Student: The target is a DUF1934 domain-containing protein from Bacillales.

Target sequence: MSEESIPVHVSMQTQVEQAGEQKRIAVSGYGEVVQKTESTYVTFTEELEDIGDVKTIIKIQSGGLTVLRNGAVSMRQVYTKGEETEGSYETPYAKFQTLAKTEDVKVQWYENSDLLGKLTFVYDLELQGQLAGHYEVEIKIKEEKQ

Starting minibinder: MSSSGDLEVEVEVEVERDPEEGLAYVYFEVEARKNGEVFPFNFKIIVDEEDLEEFLKLVENPGFLKALYYLFYYPFR

Predicted starting complex, target first:
Amino acid sequence: MSEESIPVHVSMQTQVEQAGEQKRIAVSGYGEVVQKTESTYVTFTEELEDIGDVKTIIKIQSGGLTVLRNGAVSMRQVYTKGEETEGSYETPYAKFQTLAKTEDVKVQWYENSDLLGKLTFVYDLELQGQLAGHYEVEIKIKEEKQ
Amino acid sequence: MSSSGDLEVEVEVEVERDPEEGLAYVYFEVEARKNGEVFPFNFKIIVDEEDLEEFLKLVENPGFLKALYYLFYYPFR
């Protein structure tokens, strides 16, 4: 049985190691959460500066998560702890094959709190068989009470 | 609302040809700049030699390089 959507604020922090550099990326936005029996869906829209809008859906299940992005770029990537999973990244100019080597996925849900959940995942990403970087992502999902 | 962004990209390209295999290895180093901060990335693409000239036009396209910036630094939000 479907649950009703909950308006949320999503904040994401990513530690990126790439090309000998370490960067911290922080972004946030508004979206919706739908909690179902076996899965939870987080949906939000964001503007990628200079290339356009993207709608992102994060499907959270036991053992992992799937990210689907549509719009100015298109992406599908599964992240499963301890596994290597194939994905794709498509731009108006070219489509790339990706491989996520996921070290860890943690999902925490809270009751009676404005902080509905927290996701953390750690992975290496390959693009066309070449290491693109190492990523440590934290996503906080807070109920929007307005 | 502003229509221009703060993301700028610059690229350096090197090509290694392998005529025995009919392949070219294209190495590009990109410096993306956003709000005064530099986000470097580099990438290798292997193409058939007959496709090299068309591919090189693509890597000079700032829109393509910006989309790659988002892959390398925002592969997941």

Tutor: All structures and binding effects here are predictions, not measurements, and may be mistaken.

Student: The first step is P40L, in the binder's third strand, where the proline rests against the target's E21. If I'm deciding whether to order it, should I expect better or worse binding?

Tutor: Much worse; predicted binding drops sharply, and no reliable complex emerges. Proline restricts the backbone, so it may hold this strand in a shape that suits the target. The starting design remains the parent.

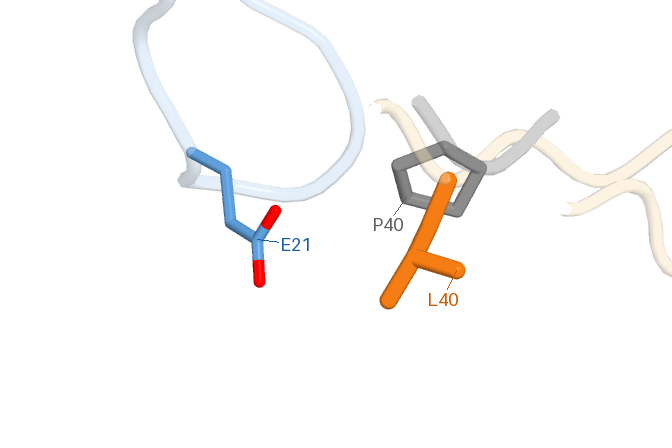
P40L beside the target's E21, with the old side chain gray, the new one orange and target residues blue. Dashes in these pictures mark polar contacts in a single prediction; the text goes by what most predictions agree on, which may be fewer bonds.

Student: L58, in the binder's first helix, leans on the target's Y93. With L58M, does the binder hold on any differently?

Tutor: Not really; the predicted hold is as before. Methionine also meets Y93, and the binder's N61 gains a hydrogen bond to that tyrosine. Either flexible, greasy side chain seems adequate, and the parent keeps leucine.

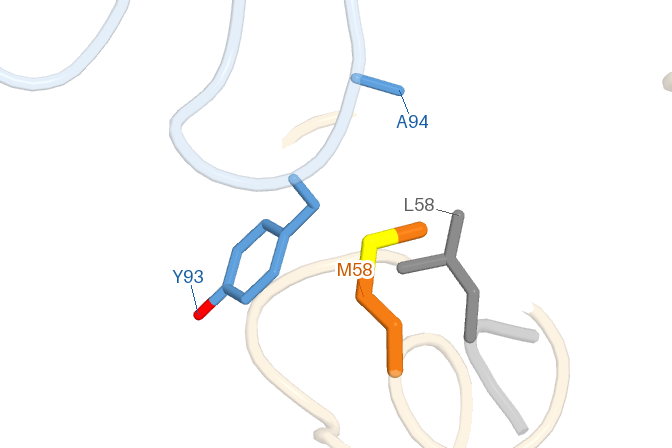
L58M with the target's Y93 and A94.

Student: Is binding impaired by I45F, L71F and R77Q together? I45 grazes the target's F96, L71 in the second helix contacts its Y89 and L127, and the terminal R77 lies against its R69.

Tutor: Not at all; predicted binding is enhanced, and this becomes the parent. F45 settles against the target's F96 and L127, while F71 adds T98 and L125 to the leucine's partners. The binder's Q77 hydrogen-bonds to Y123 and, through its backbone, to Y79. Fuller hydrophobic packing and relief from two neighbouring positive charges could both help, but no edit can take the credit alone.

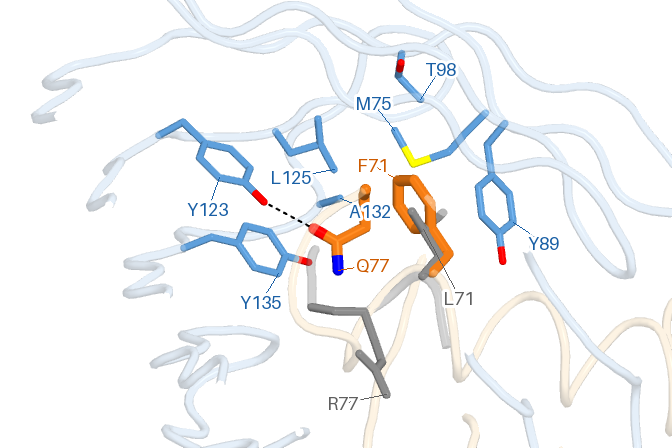
R77Q and L71F with the target's M75, Y89, T98, Y123, L125, A132 and Y135.

Student: Predict how F45N, K66Q and P75F affect complex formation. F45 sits on the target's F96 and L127, K66 forms a salt bridge with its D50, and P75, in the binder's tail, touches its M12, T14 and V27.

Tutor: Complex formation is predicted to be strongly disfavoured, with no dependable pose. The edits put a polar group on a greasy patch, remove a charge pair and enlarge a tail residue. Any of these could be responsible.

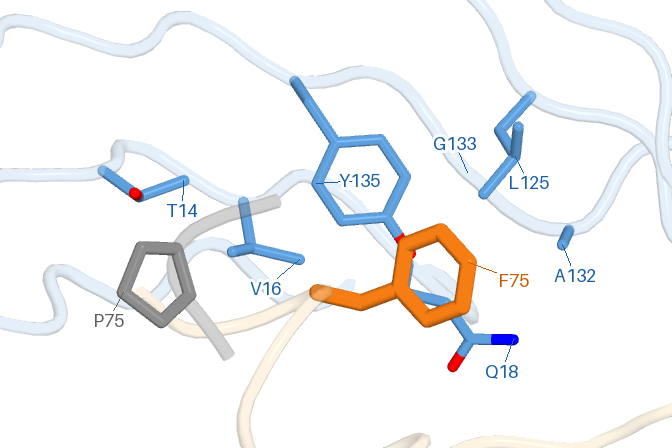
P75F among the target's T14, V16, Q18, L125, A132 and Y135.

Student: Would K34W, F45L and Y73P bind better or worse than the parent? K34 brushes the target's E49, F45 covers its F96 and L127, and Y73 lies on its V16 and K23.

Tutor: Far worse, by prediction, with no credible binding arrangement. Proline removes Y73's ring and a backbone hydrogen-bond donor, possibly distorting the end of the second helix, though the other edits may contribute.

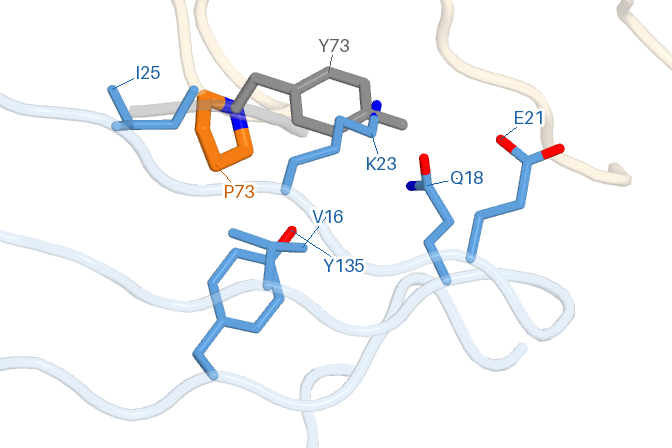
Y73P with the target's V16, Q18, E21, K23, I25 and Y135.

Student: V59, in the first helix, makes no consistent contact with the target. Does V59A change the hold?

Tutor: Yes, it is predicted to hold on better, and becomes the parent. Alanine makes no consistent contact either, but the binder's tail shifts: Y74 trades the target's L48 for I25 and a backbone hydrogen bond to R69, and P75 moves toward Y135. Alanine favours helices and might help the binder settle, but direct contacts don't explain the gain.

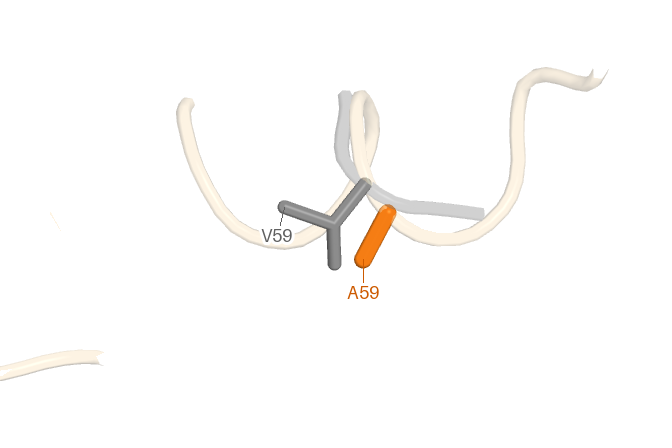
V59A, with no target residue near enough to draw.

Student: Do K34Y, N42L and F72M impair binding? K34 skims the target's E49, and N42 its Q18 and A19. F72 contacts its Q18, L127 and A132, with a backbone hydrogen bond to Y135.

Tutor: Yes, predicted binding is impaired. Y34 remains marginal, L42 makes a backbone hydrogen bond to Q18, and M72 loses L127. The binder's F43 and K44 also lose their contacts with the target's Q130. Looser packing there may matter, but the cause is unresolved.

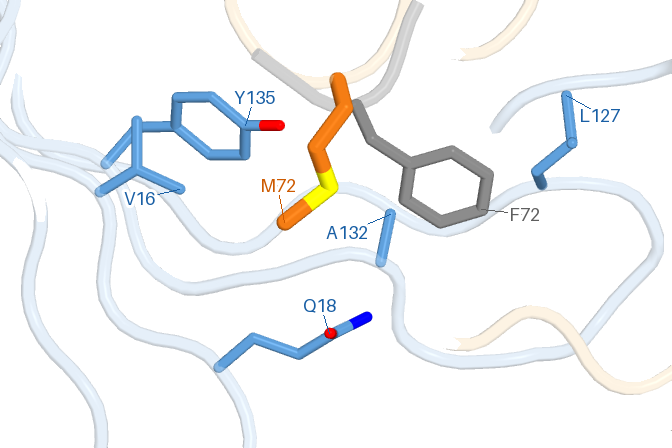
F72M with the target's V16, Q18, L127, A132 and Y135.

Student: What does A67Y do to complex formation? This helix alanine touches the target's T91, and its backbone hydrogen-bonds to Y89.

Tutor: It is predicted to leave complex formation unaffected. Tyrosine keeps those contacts and reaches the target's I51, V73, P92 and Y93, while the binder's K66 loses I51 and F71 loses A132. There seems to be room for a ring, but the gains may be offset. Alanine stays.

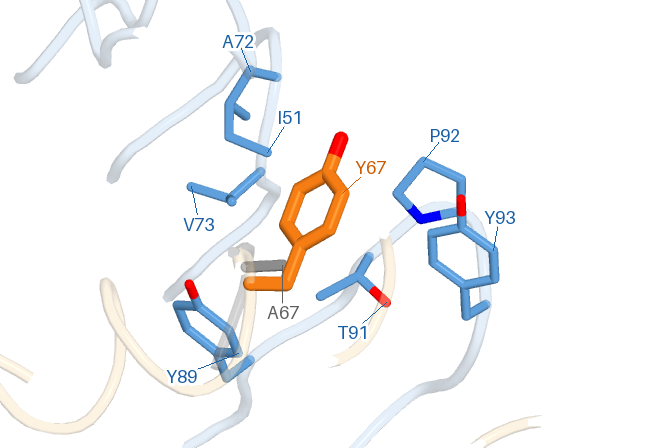
A67Y with the target's I51, V73, Y89, T91, P92 and Y93.

Student: Should I expect better or worse from L7E, F43L and F72P? L7 is just within reach of the target's E49 and D50, F43 rests on its L127 and Q130, and F72 on its Q18, L127 and A132.

Tutor: Much worse; predicted binding falls steeply and no trustworthy pose appears. Glutamate brings negative charge toward acidic target residues, and proline could disrupt the second helix. Both are suspects, though neither is isolated.

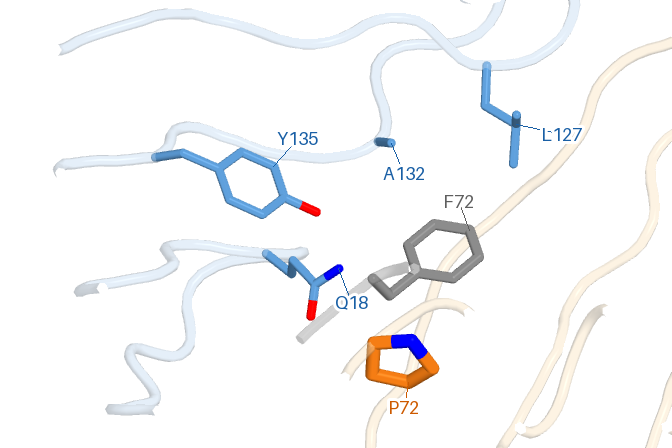
F72P with the target's Q18, L127, A132 and Y135.

Student: If P40R replaces the proline against the target's E21, does the hold change?

Tutor: Yes, it is predicted to weaken. Arginine forms no salt bridge with E21 and only grazes the target's Q18. Since leucine also fares poorly, proline's shape probably matters more here than greasiness or an opposite charge.

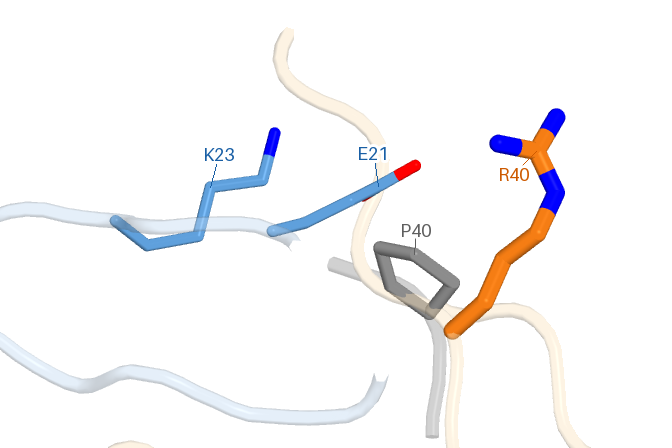
P40R near the target's E21 and K23.

Student: Is binding impaired by F71R, Y74M and F76M? F71 sits among the target's Y89, T98, L125, L127 and A132. Y74 touches its I25, and F76 its V67, M75, Y79, F121 and V137.

Tutor: Yes, it is predicted to suffer. R71 keeps Y89 and L125 and reaches M75, but loses the rest. M74 makes only glancing contact, and M76 moves to the target's M12 and F44. A charge in largely hydrophobic surroundings is a plausible cost, though three rings disappear at once.

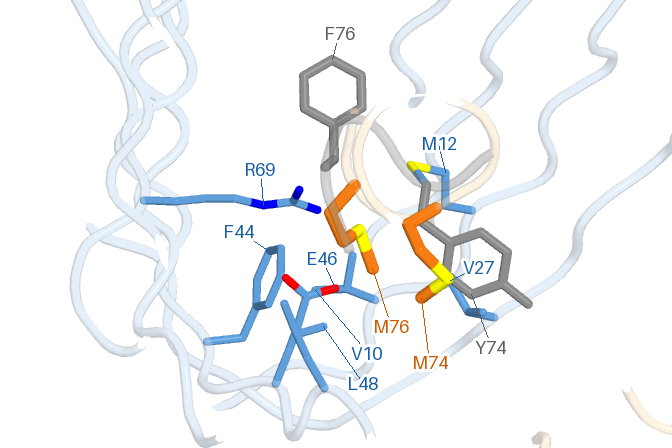
F76M and Y74M with the target's M12, V27, F44, E46, L48 and R69.

Student: Predict the effect of F39E on complex formation. This strand residue lies across the target's K23 and I25.

Tutor: Complex formation is predicted to be disfavoured. Glutamate gains a salt bridge with K23 but gives up I25, and the binder's P40 loses the target's E21. An exposed charge pair apparently cannot replace a ring covering isoleucine and the lysine's hydrocarbon stem.

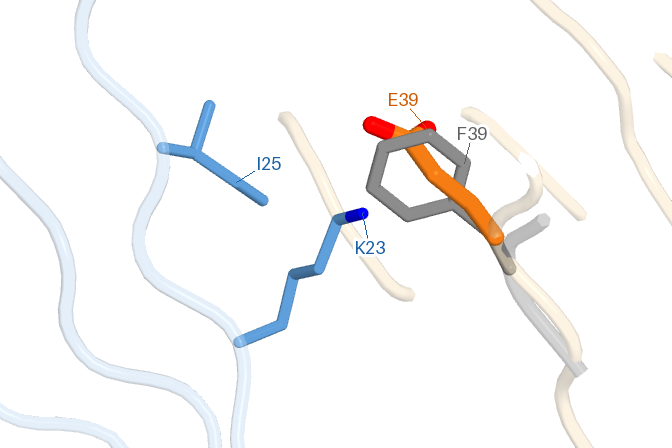
F39E with the target's K23 and I25.

Student: N42 only skirts the target's Q18 and A19. Is N42R a better or worse one to order?

Tutor: Neither; predicted binding is about the same. R42 rests on A19 and hydrogen-bonds to its backbone, while its own backbone bonds to Q18. Meanwhile the binder's F72 loses L127, and Y74 loses I25 and R69. The changes may cancel, and the parent keeps asparagine.

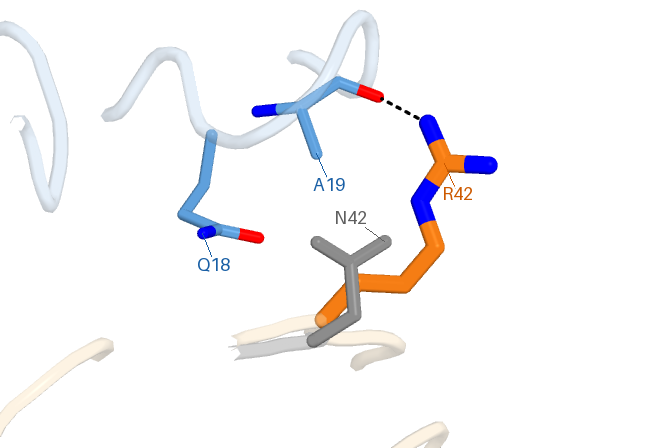
N42R with the target's Q18 and A19.

Student: Do K66R, Y70H and F72L alter the hold? K66 pairs with the target's D50 and touches its I51. Y70 lies on its L48 and I51 and hydrogen-bonds to E49's backbone, while F72 meets its Q18, L127 and A132.

Tutor: Yes, the predicted hold is far weaker. R66 still touches D50 but loses the salt bridge and I51, and L72 loses Q18 and L127. H70 keeps the tyrosine's contacts, though with a smaller, more polar ring. The helix may fit less snugly, but the blame cannot be divided.

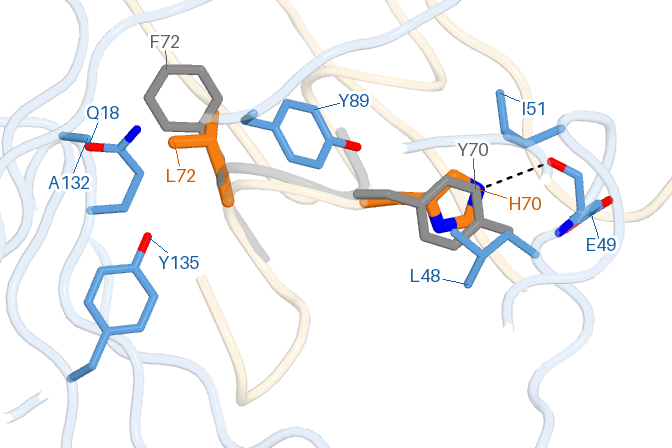
F72L and Y70H with the target's Q18, L48, E49, I51, Y89, A132 and Y135.

Student: Is binding impaired by E37Y, V38A and F41L, all in the third strand? E37 makes a salt bridge with the target's K23, V38's backbone hydrogen-bonds to that lysine, and F41 brushes its Q18.

Tutor: Yes, severely, according to the prediction. Y37 finds no lasting partner, while A38 and L41 keep the old contacts. Losing the salt bridge may hurt, and the smaller side chains might support the strand less well.

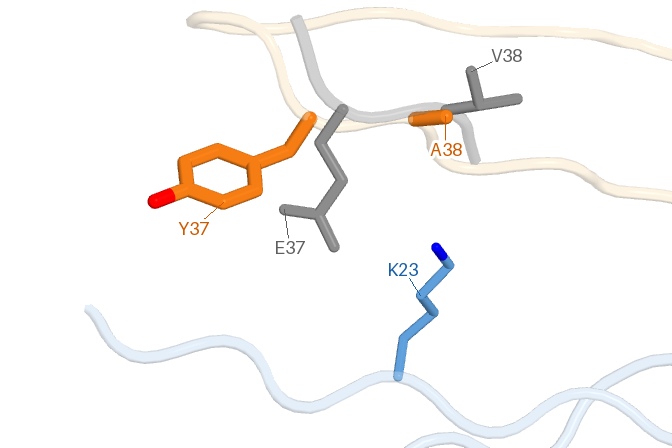
V38A and E37Y beside the target's K23.

Student: How do F39Y, F43L and F72V affect complex formation? F39 covers the target's K23 and I25, F43 its L127 and Q130, and F72 its Q18, L127 and A132.

Tutor: They are predicted to leave it unaffected, so the parent stands. Y39 keeps both partners, L43 shifts to A132, and V72 retains Q18 and the backbone bond to Y135. Rings at binder positions 43 and 72 therefore look dispensable. The binder's E37 also loses its salt bridge, so that pair may not be essential.

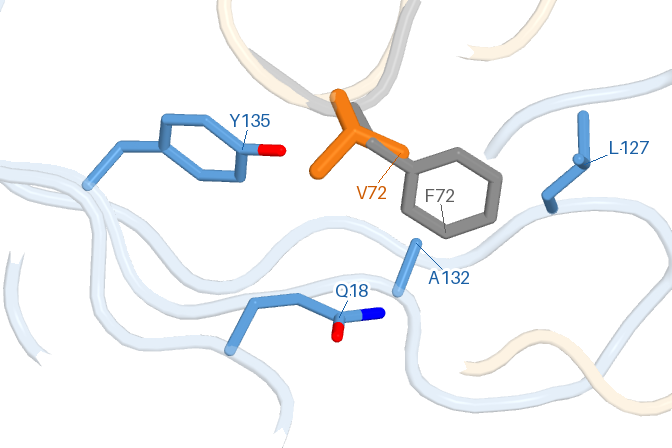
F72V with the target's Q18, L127, A132 and Y135.

Student: Would N61A, Y70L and F71V bind better or worse? N61 touches the target's Y93, Y70 its L48, E49 and I51, and F71 the patch around its Y89 and L125.

Tutor: Far worse is the prediction, without a convincing complex. Shrinking both helix aromatics probably leaves hydrophobic surface poorly covered and removes the tyrosine's hydroxyl, though N61A may also contribute.

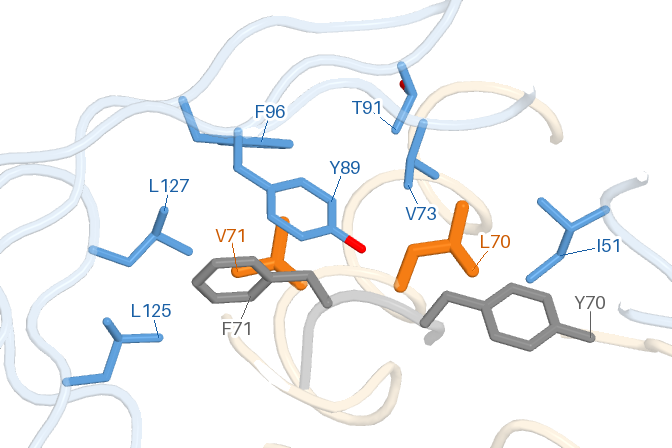
F71V and Y70L with the target's I51, V73, Y89, T91, F96, L125 and L127.

Student: Does the hold change with E37Y, F64R and Q77I? E37 pairs with the target's K23, and F64 lies against its Y93 and F96. In this parent, the binder's Q77 sits by the target's M12, V27 and E46, with a backbone bond to R69.

Tutor: Yes, it is predicted to lose much of its hold, and no reliable pose remains. Arginine may suit that aromatic patch poorly, and isoleucine lacks glutamine's hydrogen-bonding side chain. E37Y features in both this drop and an earlier one, but never alone.

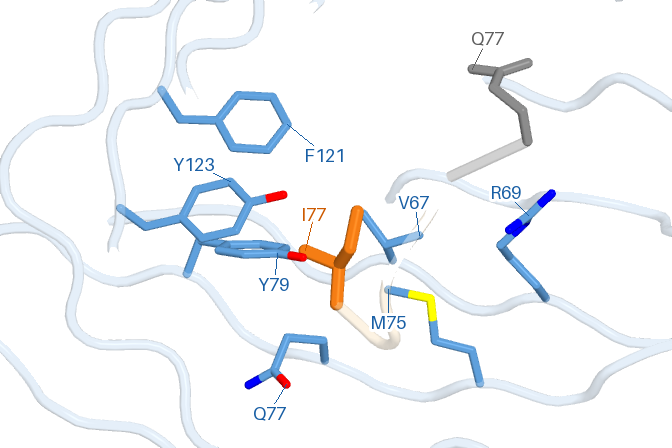
The binder's Q77I with the target's V67, R69, M75, Q77, Y79, F121 and Y123.

Student: Is binding impaired by F43L, F72V and F76P? F43 contacts the target's L127 and Q130, F72 its Q18, L127 and A132, and F76 its V67, M75, Y79, F121 and V137.

Tutor: Not at all; predicted binding is enhanced, and all three are carried forward. L43 lies on L127 and A132, and V72 keeps Q18 and its backbone bond to Y135. P76 retains V67, Y79, F121 and a backbone bond to R69. Proline may stiffen the tail in a useful shape. However, the neutral step containing F43L and F72V also carried F39Y, so F76P is not isolated.

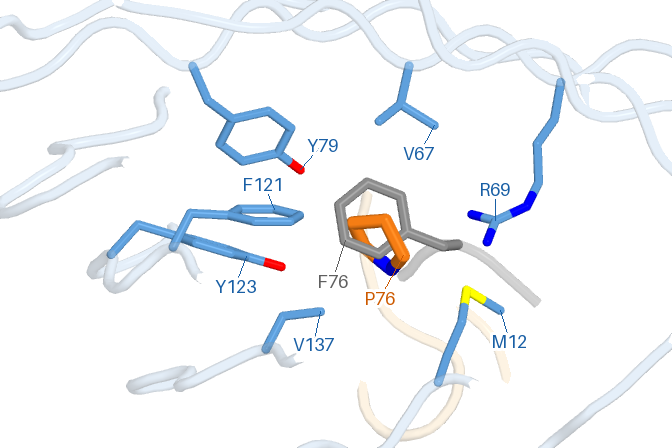
F76P with the target's M12, V67, R69, Y79, F121, Y123 and V137.

Student: Which design comes out best overall?

Tutor: This one, carrying F43L, I45F, V59A, L71F, F72V, F76P and R77Q. It is predicted to bind far better than the start, with a confidently modelled interface.

Final sequence: MSSSGDLEVEVEVEVERDPEEGLAYVYFEVEARKNGEVFPFNLKFIVDEEDLEEFLKLAENPGFLKALYYFVYYPPQ

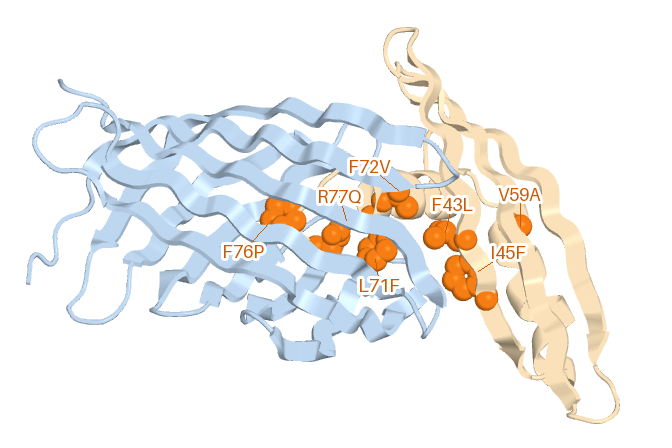
The whole final complex, with the target pale blue, the binder pale orange and side chains that differ from the start as orange spheres.

Student: So what does this target want from a binder?

Tutor: The predictions favor hydrophobic packing from the binder's third strand, second helix and tail. The clearest evidence, from single edits, supports proline at binder position 40 against the target's E21, a ring at 39 over its K23 and I25, and alanine at 59, away from the interface.

Combined edits suggest aromatics at binder positions 45 and 64 around the target's F96, at 70 on its L48 and I51, at 71 between its Y89 and L127, and at 73 and 74 near its V16 and V27. Smaller hydrophobic residues can serve at 43 and 72, as can proline at 76. The favored design also pairs the binder's K66 with the target's D50 and E37 with its K23, and ends in a neutral, hydrogen-bonding glutamine.

The predictions argue against charges on the hydrophobic patches, like charges facing each other, proline at 72 or 73, and shrinking 70 and 71 together. Extra contacts at 42 or 67 bring no predicted gain by themselves.